The binder covers a surface of SH3 domain-binding glutamic acid-rich-like protein, from Autobranchia, that comprises a threonine-rich loop, neighboring loop residues and parts of helices bearing arginine and nonpolar side chains. It is an 82-residue minibinder that meets this surface with two helices. All structures and binding effects described here come from computation, not experiment.

Target sequence: MVVKLYTTSVTTNREIFNKQNRIKHVFEAKGIPFEEIDLCQDQEAREIMREKAGIPDLLPPAIFNDDKYCGDFQQFEDSVEDNTLKVFLKME

Starting binder sequence: SALEIISYAKEQILKQIKILFKIIDDFFNEIEDVILKNESRKEIIKLVEKTTDKYIKNILNSLEDLELLFKQFRDSLIKELN

The predicted pose of the binder on its target:
């Protein structure tokens, strides 16, 4: 069971960096181990991310538990606000 | 500011172009390795075909990323101007 965060290190939309940093900060603060997969470093990762989620135009940030897509940034934020992050991450 | 958005977007798009150049460079280096490290002509042809197909996909993905950066820049700039 490995939480995976798909990110991009190159974007012209700074809001994406803010979202990615927010997710990482929350994972670190709550002691949730995760693997970061940068689409700029792994040319096959984007296709894999989209196939596993079943969403052909999915863009980072994207949160997975192993091969199971957990949701988008808004769903992540809602889970933090509702104190249900581990349910969102499929860890419960 | 609009000028900051433009300057930042230029920097990011140029980074993506460097990534594309790296993919192309890696392709030719891998083709060279295939030729140097294999003695069977049939195996070399097979690996060249496989390697070429892999890198065509990687290049097309990188071009899609470049297209996305221009669209995101456009949207960011329009938002700032409104």
């Amino acid at each position: 069971m490995v939480v995976k965060l798909y990110t991009t290190s190159v974007t012209t939309n700074r809001e994406i960096f803010n979202k990615q940093n927010r997710i990482k900060h929350v994972f670190e603060a709550k002691g949730i181990p995760f693997e970061e997969i940068d689409l700029c470093q792994d040319q096959e990762a984007r296709e894999i991310m989209r196939e596993k989620a079943g969403i052909p135009d999915l863009l980072p940030p994207a949160i997975f538990n192993d091969d199971k897509y957990c949701g988008d940034f808004q769903q992540f934020e809602d889970s933090v606000e509702d104190n249900t992050l581990k349910v969102f991450l499929k860890m419960e | 500011s609009a000028l900051e958005i433009i300057s930042y977007a230029k920097e990011q798009i140029l980074k993506q172009i460097k990534i594309l150049f790296k993919i192309i460079d890696d392709f030719f280096n891998e083709i060279e390795d295939v030729i140097l490290k294999n003695e069977s002509r049939k195996e070399i042809i097979k690996l060249v075909e496989k390697t070429t197909d892999k890198y065509i996909k990687n290049i097309l993905n990188s071009l899609e990323d470049l297209e996305l950066l221009f669209k995101q820049f456009r949207d960011s700039l329009i938002k700032e101007l409104n």

Each mutant carries one substitution in the binder and is compared with the reference, the best design up to that point. The starting design is the first reference.

A9S adds a hydroxyl to binder Ala9, a helix 1 residue that rests against target Thr12. The mutant ranks about level with the reference and is not retained. Ser9 keeps the same contact, and binder Tyr8 gains a hydrogen bond to the backbone of target Thr11. The site appears to accept either small side chain, with no net benefit from the added polarity.

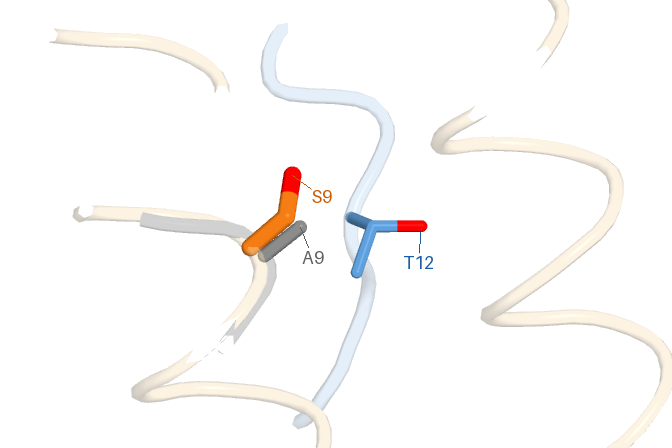
A9S beside target Thr12, with the old side chain in gray, the new one in orange and the target in blue. Throughout, dashed lines are the polar contacts of just the one model drawn; the text counts only contacts that most of the models share.

L68Y puts an aromatic ring in place of binder Leu68, which lies on helix 2 and makes a nonpolar contact with target Leu59. The substitution is expected to reduce affinity. The mutant cannot be placed reliably on the target, so its contacts are unknown. A rigid, polar-tipped ring may fit poorly where two leucines previously met.

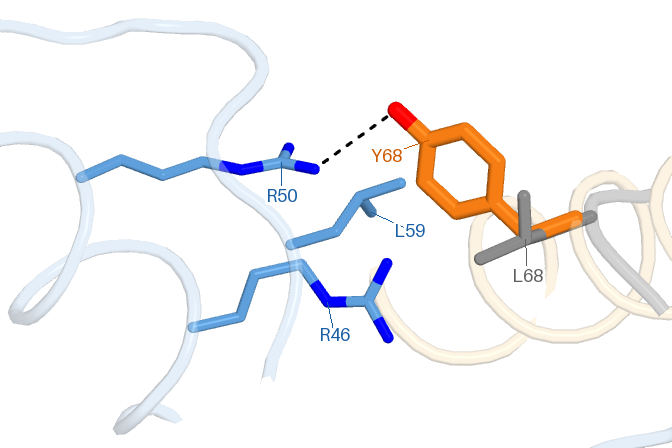
L68Y with target Arg46, Arg50 and Leu59.

E64Q removes the charge of binder Glu64 on helix 2, which lies against target Arg46 and forms salt bridges with both that residue and target Arg50. Predicted affinity is essentially unchanged, and the reference stays. Gln64 makes no persistent contact with the target. The salt bridges therefore seem to add little net benefit, perhaps because pairing charges also requires stripping water from them.

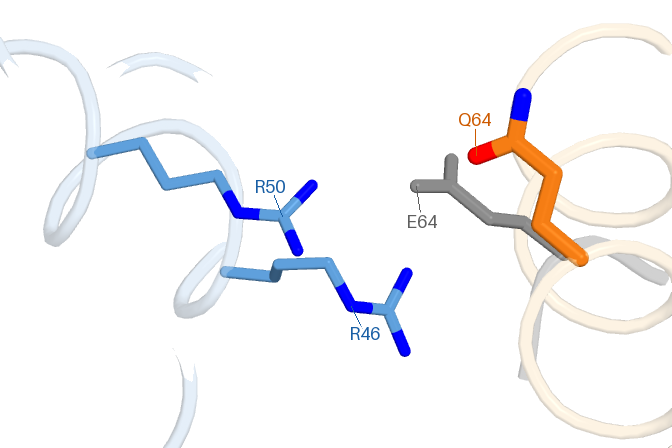
E64Q with target Arg46 and Arg50.

Q72H replaces binder Gln72, a helix 2 residue that hydrogen-bonds to target Thr11 and touches Thr12 and Asn13 in the same loop. This mutant ranks worse. No dependable binding geometry emerges for it. Histidine can also form hydrogen bonds, but its shorter, stiffer side chain may be unable to reach the loop as the glutamine amide does.

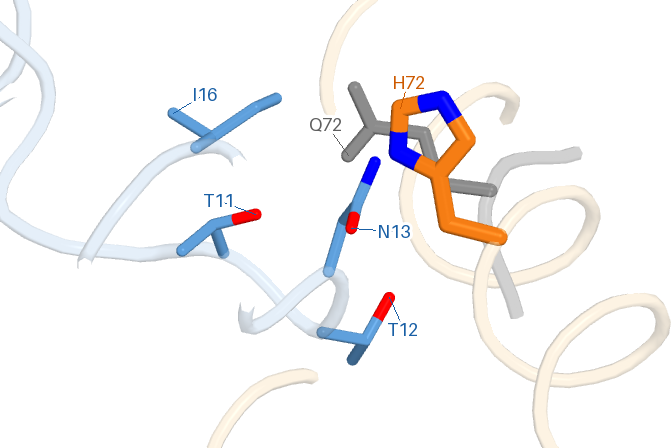
Q72H with target Thr11, Thr12, Asn13 and Ile16.

D65Q exchanges binder Asp65, which forms a salt bridge from helix 2 to target Arg46, for a longer, neutral residue. The substitution is expected to enhance affinity greatly, and the mutant becomes the reference. Gln65 hydrogen-bonds both to target Arg46 and to the backbone of target Val10. On helix 1, binder Gln12 now touches target Thr12, and binder Lys15 touches target Val10. Binder Asn61 loses its packing against target Arg46 but gains a hydrogen bond to the backbone of target Gln43. The likely advantage is that glutamine reaches farther and can donate as well as accept hydrogen bonds, allowing it to link two parts of the target.

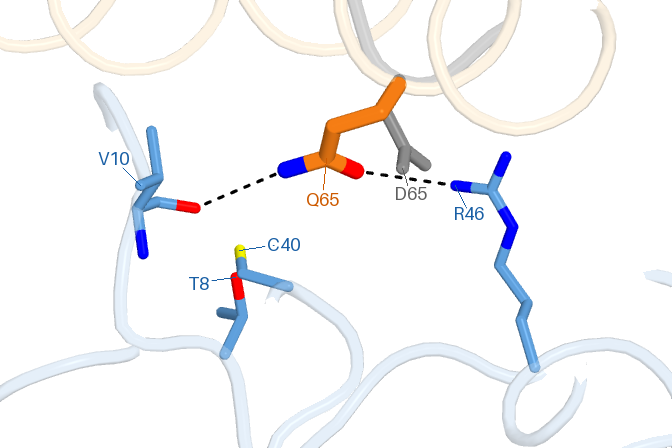
D65Q with target Thr8, Val10, Cys40 and Arg46.

S62M enlarges binder Ser62, a helix 2 residue that only grazes target Gln43. The change is computed to be strongly unfavorable. The placement of this mutant is too uncertain for contacts to be assigned. One possibility is that there is too little room for methionine, which would then hold the helix away from the target.

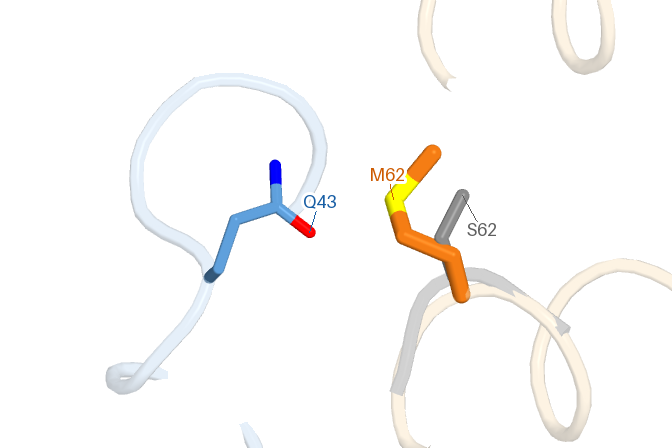
S62M beside target Gln43.

Y8F removes the hydroxyl from binder Tyr8 on helix 1, which in the current reference leans on target Arg14. The mutant ranks better and becomes the reference, carrying both D65Q and Y8F. Phe8 contacts target Thr12, Arg14 and Phe17. Binder Gln12 also reaches target Phe17, while binder Lys15 draws back from target Val10. Without a hydroxyl to keep solvated, the ring probably settles more easily among the target's threonine methyl group, arginine stem and phenyl ring.

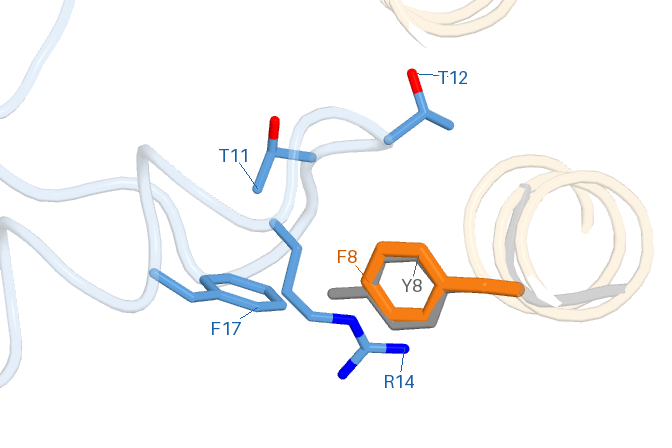
Y8F with target Thr11, Thr12, Arg14 and Phe17.

E64A shortens binder Glu64, still paired with target Arg46 and Arg50, to a methyl side chain. The substitution is expected to hurt badly. The modelled complex has no trustworthy arrangement. Lost salt bridges are an insufficient explanation, since E64Q also removes them and is tolerated. Side-chain length or polarity may matter more than charge, or the position may have become more sensitive since D65Q and Y8F entered the design.

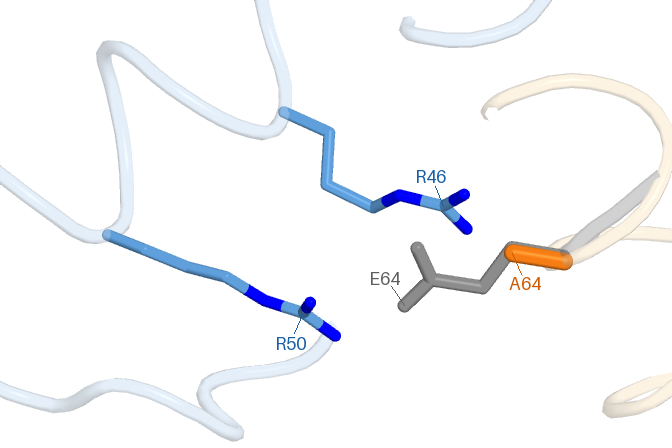
E64A, overlaid on the pose of the earlier design, with target Arg46 and Arg50.

L69M alters binder Leu69 on helix 2, which packs against target Val10, Thr11 and Thr12 and makes a backbone hydrogen bond to that Thr12. The mutant ranks far worse. Yet Met69 preserves all these interactions, and binder Lys15 and Ile19 gain contact with target Val10, although binder Gln12 loses contact with target Thr12. The contacts do not explain so large a penalty. Branched leucine may simply match the loop better than flexible methionine.

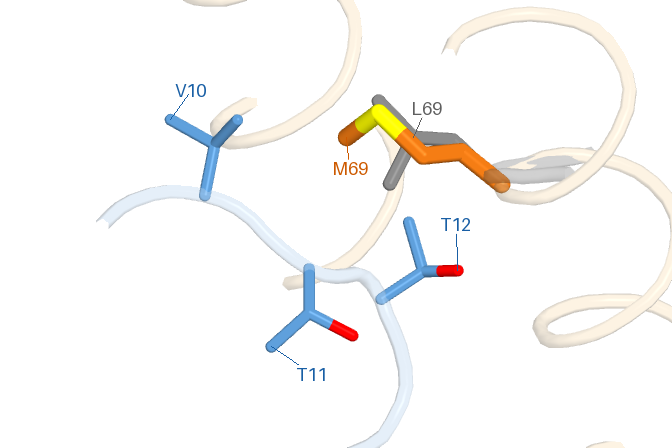
L69M with target Val10, Thr11 and Thr12.

I19M places an unbranched side chain at binder Ile19, which sits on helix 1 against target Cys40. It is expected to reduce affinity sharply. The prediction does not settle on a reliable binding mode. The compact shape of isoleucine may be what suits this spot, since methionine is also nonpolar and yet does not stand in for it.

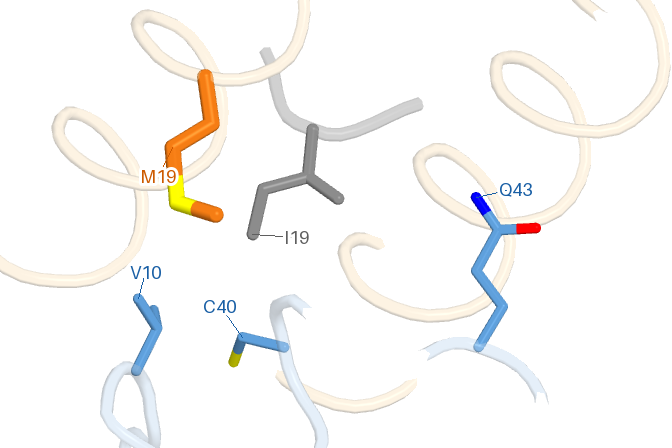
I19M with target Val10, Cys40 and Gln43.

L68R introduces a positive charge at binder Leu68, the partner of target Leu59. The substitution is computed to be highly unfavorable. Arg68 leaves that leucine and lies against target Arg46, bringing like charges together. A few contacts form elsewhere, but binder Gln12 loses its packing with target Thr12 and Phe17, and binder Ile19 parts from target Cys40. Repulsion probably contributes, and because neutral tyrosine is also unfavorable here, the leucine contact itself seems to matter.

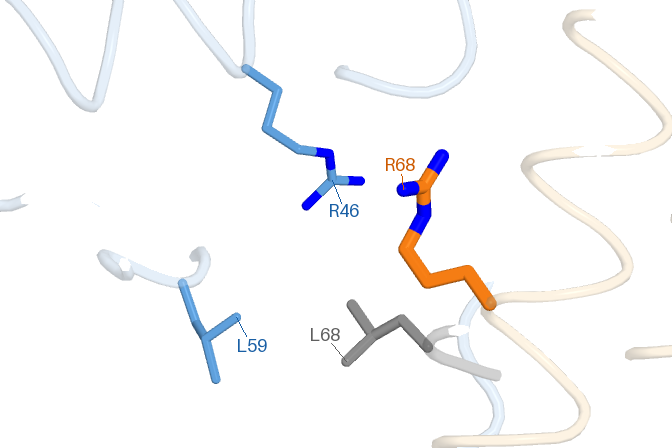
L68R with target Arg46 and Leu59.

F8E substitutes an acidic residue for binder Phe8, whose ring touches target Thr12, Arg14 and Phe17. The change is expected to hurt. Glu8 forms a salt bridge with target Arg14, and binder Ser76 gains a hydrogen bond to the backbone of target Thr12. However, the ring's contacts disappear, as does the packing of binder Gln12 against target Thr12. This patch appears to reward nonpolar coverage more than charge pairing.

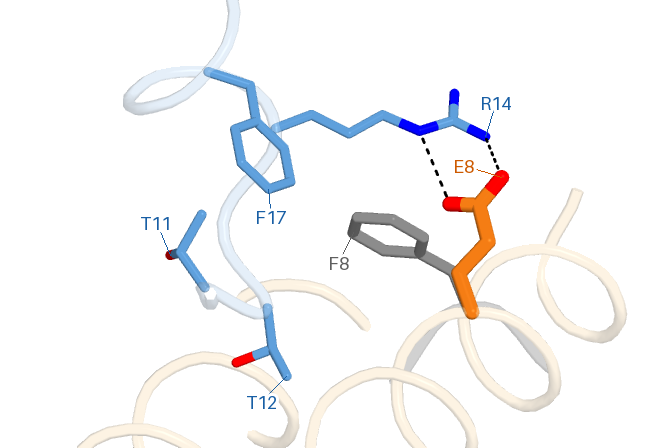
F8E with target Thr11, Thr12, Arg14 and Phe17.

Q65Y replaces binder Gln65, the link between target Arg46 and the backbone of target Val10, with a bulky aromatic residue. The mutant ranks much worse. Tyr65 keeps the backbone hydrogen bond, adds one to target Thr8 and presses against target Val10 and Cys40. It no longer bonds to target Arg46, however, and binder Asn61 loses hydrogen bonds to target Gln43 and Arg46. The ring probably disrupts a polar network that is worth more than its own new contacts.

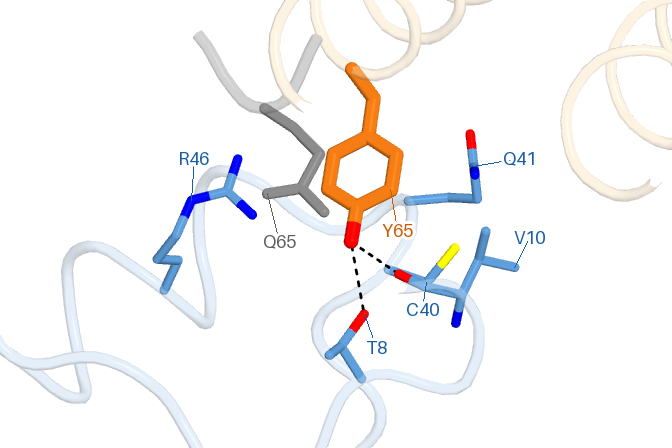
Q65Y with target Thr8, Val10, Cys40, Gln41 and Arg46.

K15Q neutralizes binder Lys15, a helix 1 residue in marginal contact with target Val10. The substitution is computed to be unfavorable. Gln15 does pack against that valine, while binder Gln12 again loses its contact with target Thr12. That loss or the missing charge could be responsible, but the contacts give no clear answer.

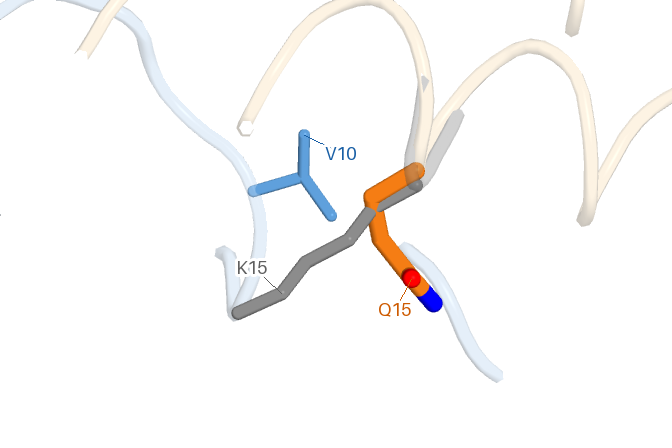
K15Q beside target Val10.

N58Y extends binder Asn58, which lies on helix 2 against target Gln43. The substitution is expected to help, and it joins D65Q and Y8F in the new reference. Tyr58 covers both Gln43 and Glu44 of the target and hydrogen-bonds to the latter, while binder Lys15 regains its packing with target Val10. Tyrosine likely suits this polar surface because it offers a broad ring for the side chains to rest on together with a hydrogen-bonding hydroxyl.

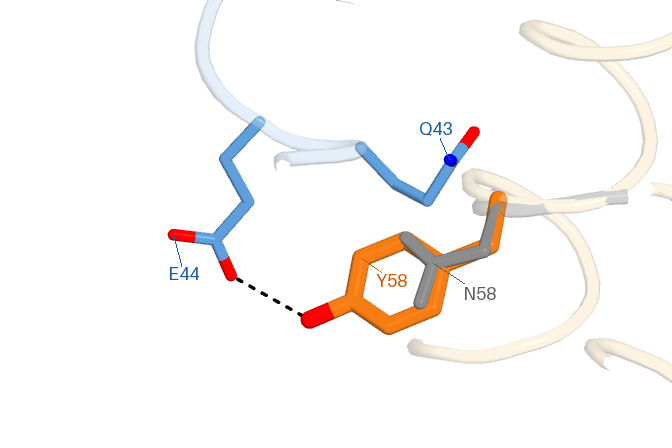
N58Y with target Gln43 and Glu44.

E32I puts a nonpolar residue at binder Glu32, a helix 1 position with no lasting target contact. The change is computed to be roughly neutral and is not carried forward. Ile32 does not engage the target either, which presumably explains why so large a change in chemistry has so little effect.

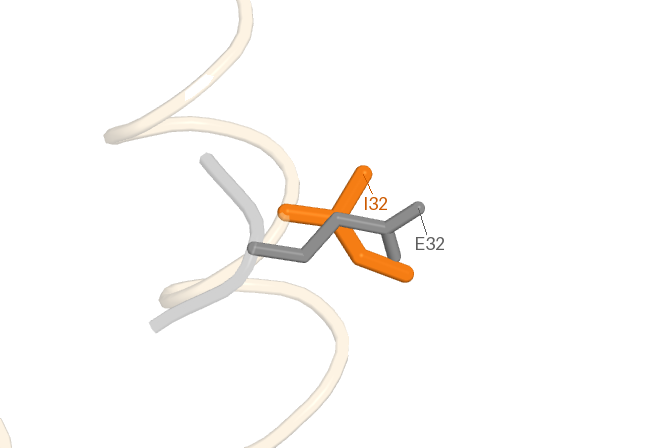
E32I, with no target residue near enough to be shown.

The best design overall combines Y8F, N58Y and D65Q. It ranks far better than the starting design, and its interface is predicted with confidence.

Final binder sequence: SALEIISFAKEQILKQIKILFKIIDDFFNEIEDVILKNESRKEIIKLVEKTTDKYIKYILNSLEQLELLFKQFRDSLIKELN

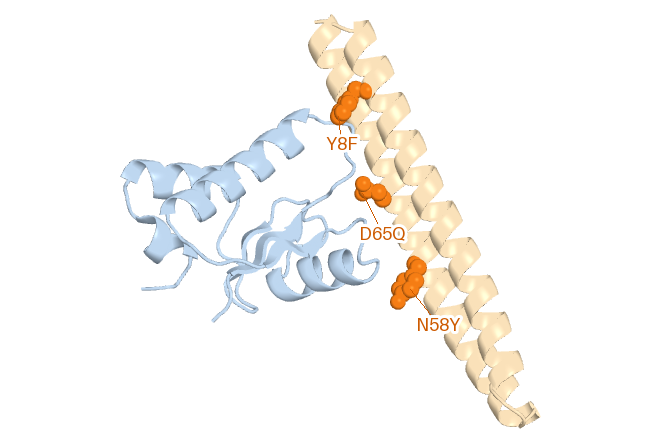
The final complex, with the target in pale blue, the binder in pale orange and the side chains that differ from the start as orange spheres.

The predictions favor a binder that closely fits the target loop from Val10 to Asn13. Binder Ala9, Gln12, Ile13 and Lys15 meet this loop from helix 1, and Leu69, Gln72 and Phe73 meet it from helix 2. The largest predicted gain comes from glutamine at binder position 65, which ties the loop backbone to target Arg46 alongside the hydrogen bonds of binder Asn61. Aromatic residues are favored on the flanks: phenylalanine at binder position 8, against target Arg14 and Phe17, and tyrosine at binder position 58, against target Gln43 and Glu44.

Among the side chains compared, the predictions also favor branched aliphatic residues at binder positions 19, 68 and 69, lysine at 15, glutamine at 72 and a small residue at 62. Position 64 appears to prefer a long polar side chain, though not necessarily a charged one, while position 9 tolerates serine and position 32 tolerates isoleucine. The predictions disfavor methionine at 19, 62 or 69, tyrosine at 65 or 68, alanine at 64, a positive charge at 68 beside target Arg46, and trading the ring at position 8 for a salt bridge.